Designing a small binder for a DUF1476 protein

The surface our binder covers is largely helical, with exposed hydrophobic side chains set among many acidic and basic ones. It belongs to a DUF1476 domain-containing protein from Rhizobium, and the sequence here may be just one domain. All structures and outcomes that follow are computed predictions, not measurements.

The target: MADFRDRKKAMEDQYFQDAERTLKLKSRHDRLLAKWIAGLIGRDDVAGYADEITDARFKGGGDAGVLSKALADLQAAGHSISEQDVAAKMREFMVEAAEQL

The starting binder, 92 residues long: ERRRRRRERRERRMLRVITRRVRREAKRERRRKPPRRSAYEELEKRLDKALEALDNGESPDDIEARLYRVVILLDFFGPGDDDAVRAYFPPA

A model of the two together, with the target as the first chain:
Amino acid sequence: MADFRDRKKAMEDQYFQDAERTLKLKSRHDRLLAKWIAGLIGRDDVAGYADEITDARFKGGGDAGVLSKALADLQAAGHSISEQDVAAKMREFMVEAAEQL
Amino acid sequence: ERRRRRRERRERRMLRVITRRVRREAKRERRRKPPRRSAYEELEKRLDKALEALDNGESPDDIEARLYRVVILLDFFGPGDDDAVRAYFPPA
């Protein structure tokens, strides 16, 4: 009984730790992305822009929503950037986010 | 159906645990001097609102979004970056 309870607790703790790590990883990624885009489009309110990225993530289907917003904002500001280029930058920021955790 | 309900209950429990952990982190940082003290006081209040929203039955996605916005700011305010804190919470 006690050994089973200890294993169950350890599995639950690992599950919650993995979920917390995933949330922090995505949030760090979105902060890095928001900072990069804000600099390119002349947006001084980086934290406010990060809120918009968050809206895109939760209202636009996760990474796909973020990609779509990032592409639209960069193109609207006059940047020649493809969807593939934005996706590549997002992958780079995901690696950077993982290294900083 | 039964599997889906079980997943949602686990997700809500997970979100409550993580929100409480992040709130404890914000509370520890609140002991610092301005501007960080007032910034982390505000973040703690937002995390209290997220816990209240969990108790009031808001969807897991909405709860996660509330938590996510605070976690981004905690990351943005990282150790030693008081300029970021002042930009977000400027002095009165």

The binder's first helix lies along target residues Glu12 to Lys24, while its third runs across Leu23 to Arg31 and reaches Phe58. Each step makes one substitution in the incumbent, the best design so far.

Binder Asp75 packs against target Arg28 and Arg31 and forms salt bridges with both. In the model, does D75E tighten or loosen the complex? It loosens it. Glutamate holds only Arg28, so the shorter acid probably sits better between the two arginines.

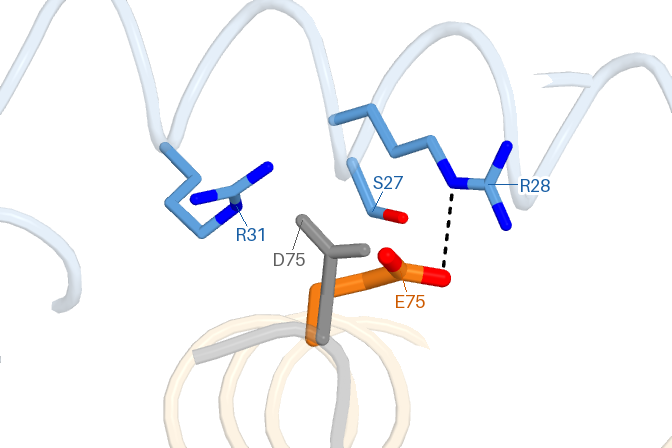
D75E beside target Ser27, Arg28 and Arg31, with the old side chain gray, the new one orange and target residues blue. In every panel, a dashed line is a polar contact in that particular model; the text goes by what most predictions agree on, which may be fewer bonds.

Binder Phe76 rests on target Arg31 and Val46. Is predicted binding tighter or looser after F76L? Much looser. The model no longer settles on a binding arrangement. Leucine is hydrophobic too, but this spot seems to need the broad, flat ring.

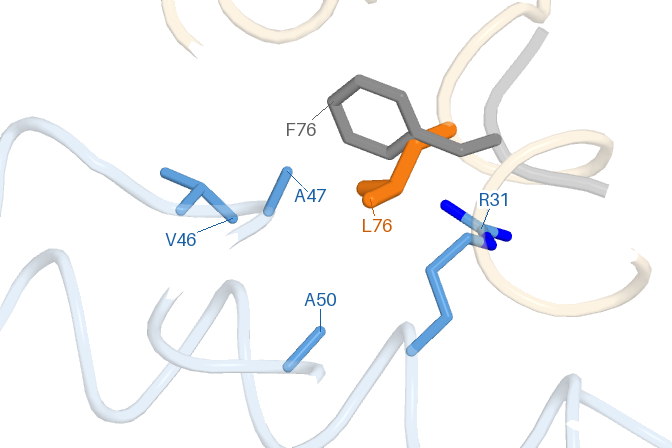
F76L with target Arg31, Val46, Ala47 and Ala50.

Binder Leu67 touches target Leu23. Before I order L67M, is it expected to hurt binding? Yes, badly, and the binder cannot be placed reliably. A flexible methionine may pack less snugly than branched leucine, though one contact hardly explains so large a loss.

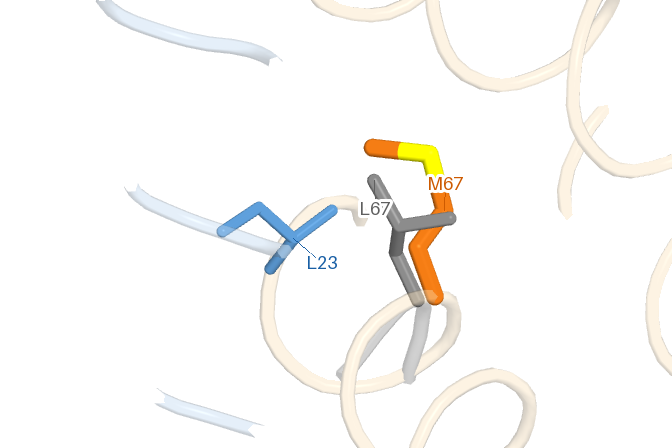
L67M next to target Leu23.

Binder Tyr68 packs against target Lys26, Ser27, Asp30, Thr54, Arg57 and Phe58, hydrogen bonding to Asp30, Arg57 and the backbone of Lys26 and Ser27. Does Y68R strengthen or weaken the modelled complex? It weakens it greatly, leaving no trustworthy structure. Arginine can donate hydrogen bonds, but presumably cannot replace a ring that fills the site and positions a hydroxyl within it.

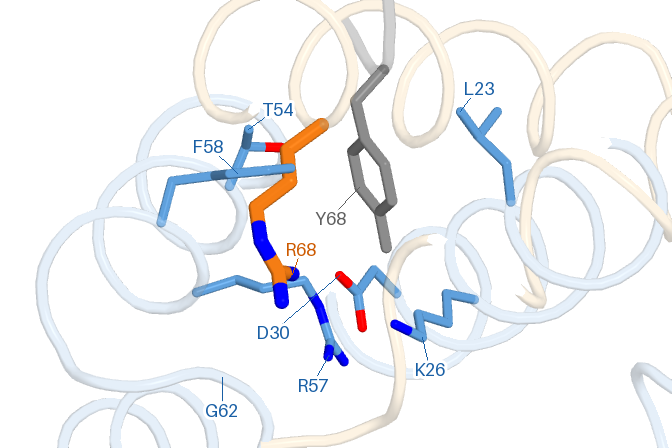
Y68R overlaid on the earlier pose, among target residues including Lys26, Asp30, Arg57 and Phe58.

Binder Ile72 lies against target Ser27, Asp30 and Arg31. Tighter or looser in the prediction after I72L? Neither, really, so isoleucine stays. Leucine trades those contacts for packing on target Ala50 and a backbone hydrogen bond to Ser27. Equal hydrophobic bulk apparently serves in either shape.

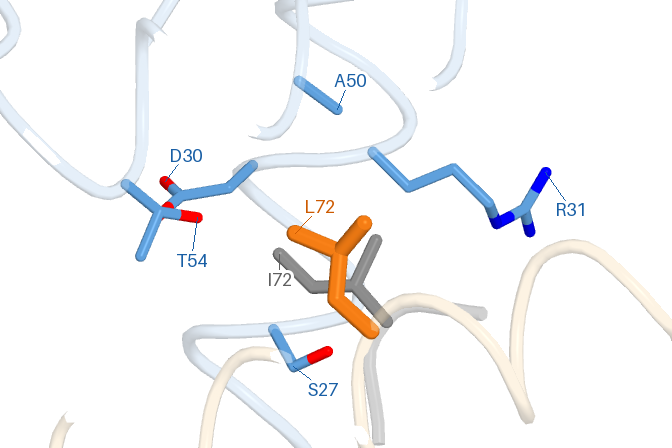
I72L with target Ser27, Asp30, Arg31 and Ala50.

Binder Arg10 leans on target Tyr15. Would you expect R10A to cost any binding? No, it is predicted to be essentially neutral, and we keep the incumbent. Alanine makes no lasting contact, which suggests that this edge of the interface contributes little.

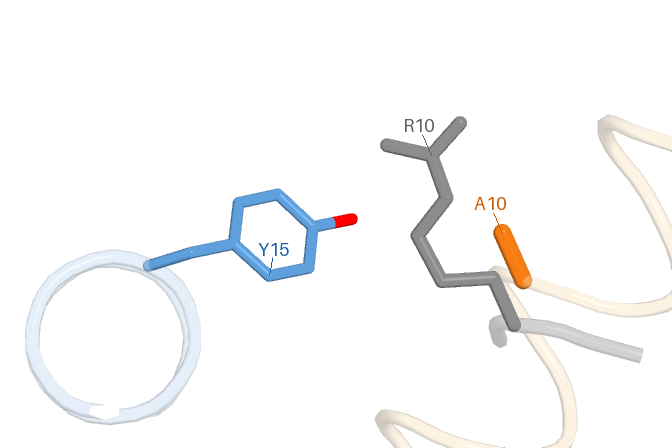
R10A near target Tyr15.

Binder Arg69 packs on target Thr54 and forms a salt bridge with Asp55. Does R69E tighten or loosen the computed complex? It loosens it severely, and no clear docking emerges. Losing arginine's long reach and bonding pattern is the likely cause, perhaps compounded by placing an acid near target aspartates.

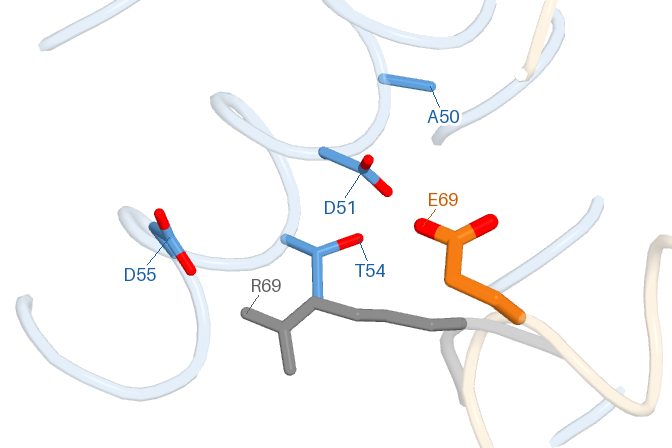
R69E overlaid on the earlier pose, with target Ala50, Asp51, Thr54 and Asp55.

Return to binder Phe76, against target Arg31 and Val46. Tighter or looser modelled binding with F76M? Far looser, with the binder's position left uncertain. Neither a branched nor a flexible hydrophobic chain replaces phenylalanine, strengthening the case for its ring.

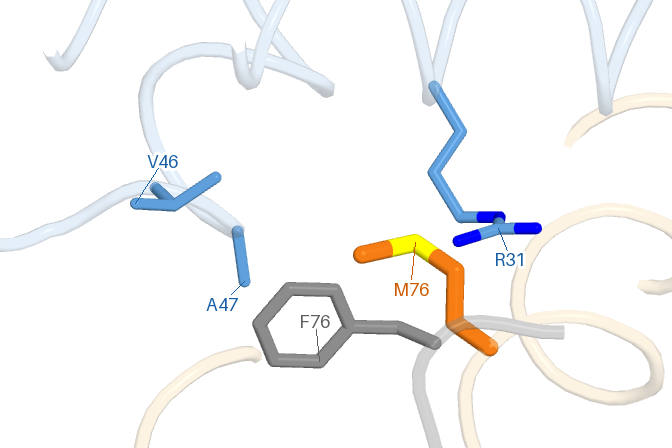
F76M with target Arg31, Val46 and Ala47.

Binder Arg21 packs against target Glu20 and pairs with its charge. Before R21Y goes on the order sheet, does it hurt predicted binding? Yes, heavily. Tyrosine touches target Glu20, Leu23 and Lys24, but the salt bridge is gone. Binder Arg13 also loses target Glu12 and Phe16, and binder Met14 loses target Tyr15. The ring may gain local packing at the price of unseating the first helix.

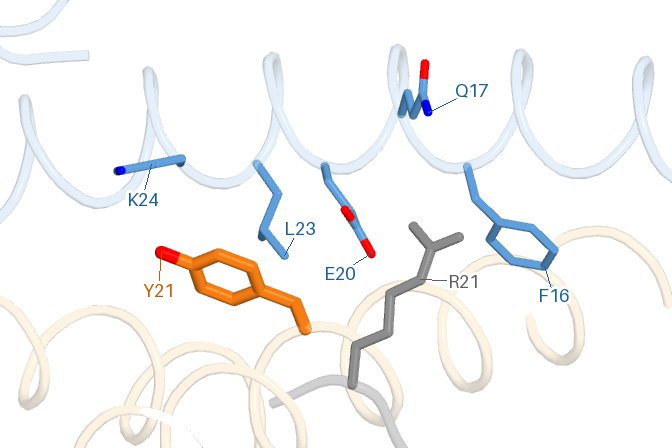
R21Y with target Phe16, Glu20, Leu23 and Lys24.

Binder Ala92, at the end of the chain, has no steady contact with the target. In the model, does A92D tighten or loosen the complex? It tightens it, and becomes the incumbent. Aspartate makes no steady contact either, but salt bridges appear from binder Arg46 to target Asp51 and from binder Asp81 to target Lys35, while binder Arg13 leaves target Phe16. The effect seems indirect, and the contacts do not reveal how it arises.

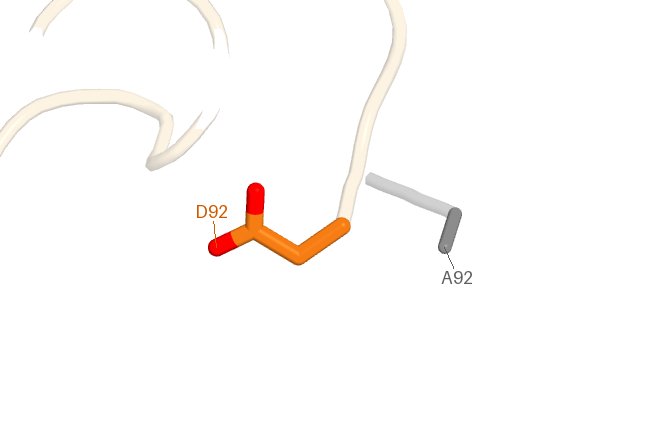
A92D, with no target residue near enough to draw.

Binder Ile72 still meets target Ser27, Asp30 and Arg31. Tighter or looser predicted binding after I72V? Looser. Valine reaches only Ser27, and binder Asp81 stops packing on target Lys35. Since leucine is tolerated, size probably matters more here than branching.

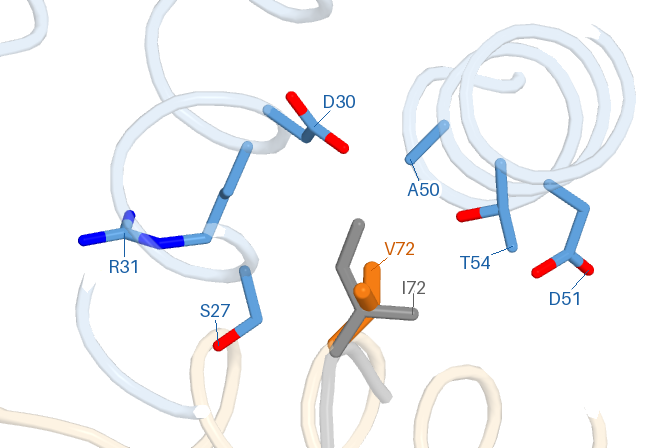
I72V with target Ser27, Asp30, Arg31 and Ala50.

Binder Arg69 lies on target Thr54 and pairs with Asp55. If I order R69K, should I expect binding to suffer? Yes, severely; the model finds no convincing complex. Lysine keeps the positive charge, so the site likely depends on arginine's flat guanidinium group and its several hydrogen bond donors.

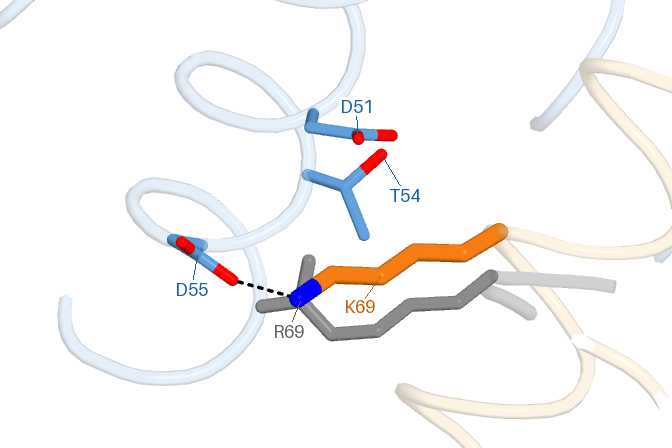
R69K with target Asp51, Thr54 and Asp55.

Binder Tyr68 keeps its hydrogen bonds and now packs on target Leu23, Lys26, Ser27, Thr54, Arg57 and Phe58. Does Y68E firm up or loosen the modelled complex? It loosens it drastically, and the binding mode becomes unclear. With both charges faring badly, the loss of the ring and hydroxyl is the simplest explanation.

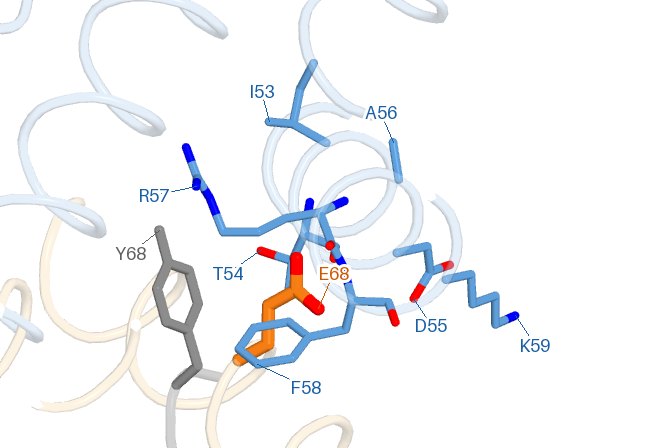
Y68E overlaid on the earlier pose, near target residues including Thr54, Asp55, Arg57 and Phe58.

Binder Leu67 remains against target Leu23. Tighter or looser when L67M is modelled with A92D in place? Far looser again, with no dependable placement. The repeat points to a need for leucine's shape, possibly within the binder's own fold as well.

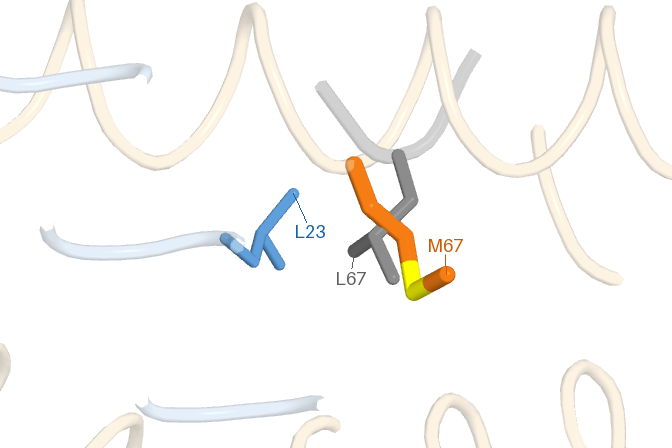
L67M beside target Leu23.

Binder Pro79, in the third helix, makes no persistent contact with the target. Before I order P79A, is it predicted to hurt binding? No, it helps, and the new incumbent carries P79A/A92D. Alanine only grazes target Arg31. Elsewhere, binder Ala87 gains packing on target Asp44 and binder Tyr88 a hydrogen bond to target Asp51, though binder Asp81 gives up its packing on target Lys35. Removing proline's backbone constraint may let the fourth helix settle against the target.

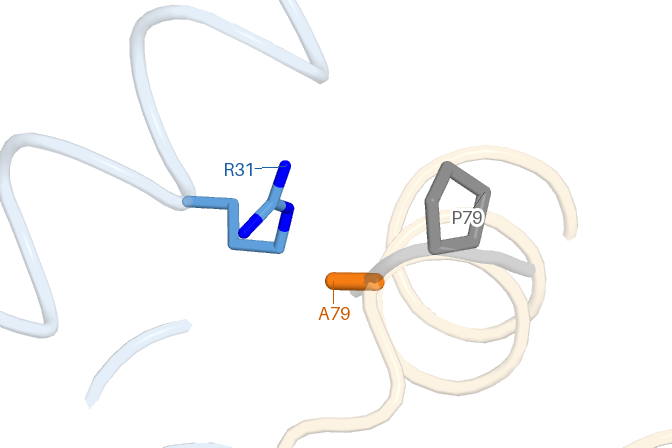
P79A near target Arg31.

Binder Ala65 touches target Phe58. Does A65R tighten or loosen the computed complex? Neither appreciably, so alanine stays. Arginine also packs on Phe58, while binder Tyr68 loses touch with target Leu23. There seems to be room for a long side chain, but no reward for it.

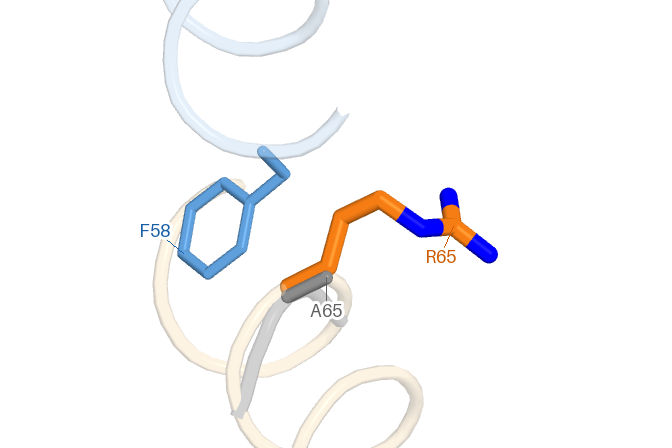
A65R next to target Phe58.

Binder Ala84, in the fourth helix, sits against target Val46. Tighter or looser predicted binding after A84I? Looser. Isoleucine adds a contact with target Lys35, but binder Ala87 loses target Asp44 and binder Tyr68 loses target Leu23. The extra bulk probably props the helix away.

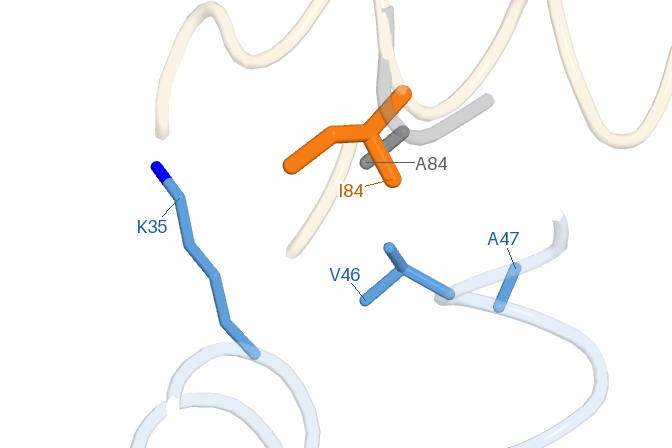
A84I with target Lys35, Val46 and Ala47.

In this incumbent, binder Arg69 forms its salt bridge with target Asp51. Would R69N be expected to harm binding? Yes, greatly, and the model cannot dock the binder with any assurance. Short, neutral asparagine joins glutamate and lysine in suggesting that reach, charge and bonding geometry are needed together.

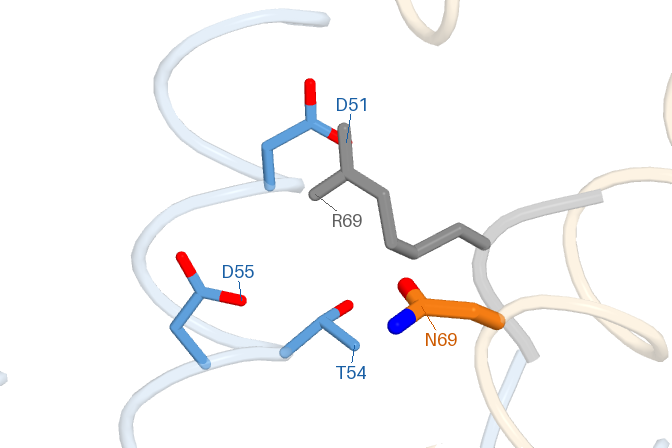
R69N with target Asp51, Thr54 and Asp55.

Binder Asp81, in a loop, forms a salt bridge with target Lys35. In the model, does D81Q tighten or loosen the complex? It loosens it sharply. Glutamine holds no steady contact and the binder shifts: its Arg13 loses target Glu12, and its Met14 loses target Tyr15 and Ala19. The charge pair may anchor the arrangement, although the starting design docks without it, so aspartate could also be shaping the loop.

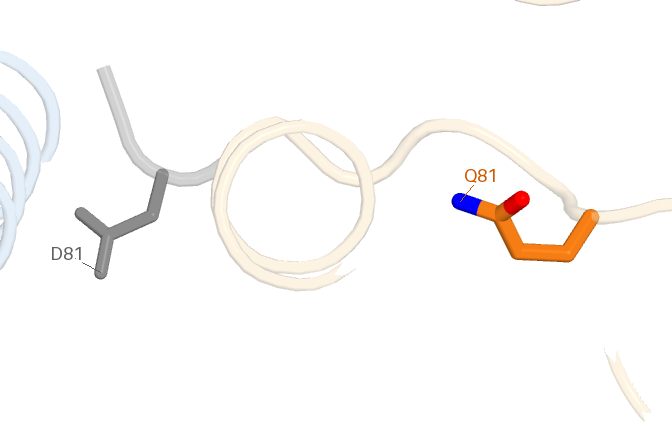
D81Q with the old binder overlaid on the new pose and no target residue near enough to draw.

The best design overall carries P79A/A92D. Its interface is modelled with confidence, and it is predicted to bind far better than the start, although neither substituted residue makes a substantial target contact.

Its sequence: ERRRRRRERRERRMLRVITRRVRREAKRERRRKPPRRSAYEELEKRLDKALEALDNGESPDDIEARLYRVVILLDFFGAGDDDAVRAYFPPD

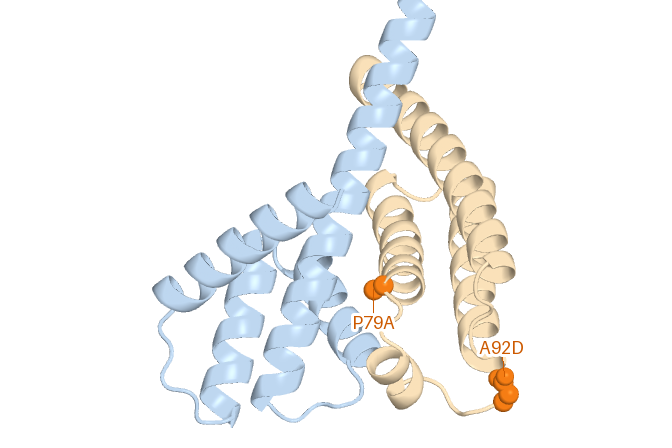
The final complex, with the target pale blue, the binder pale orange and side chains that differ from the start as orange spheres.

What, then, does this target want? The predictions favor a core on the binder's third helix: Tyr68 packing and hydrogen bonding between target Lys26 and Phe58, Phe76 over target Arg31 and Val46, Leu67 against target Leu23, and isoleucine or leucine at binder position 72.

Around that core they favor specific charge pairs: binder Arg69 with target Asp51 or Asp55, binder Asp75 with target Arg28 and Arg31, binder Arg21 with target Glu20, and binder Asp81 with target Lys35. They also favor alanine over proline at binder position 79 and aspartate at 92, while positions 10 and 65 tolerate the changes tried.

On this evidence, avoid removing the two core rings, shrinking binder position 72 or enlarging position 84. Be wary, too, of substitutions that look conservative, since lysine for Arg69, glutamate for Asp75 and methionine for Leu67 all weaken the binder's predicted hold.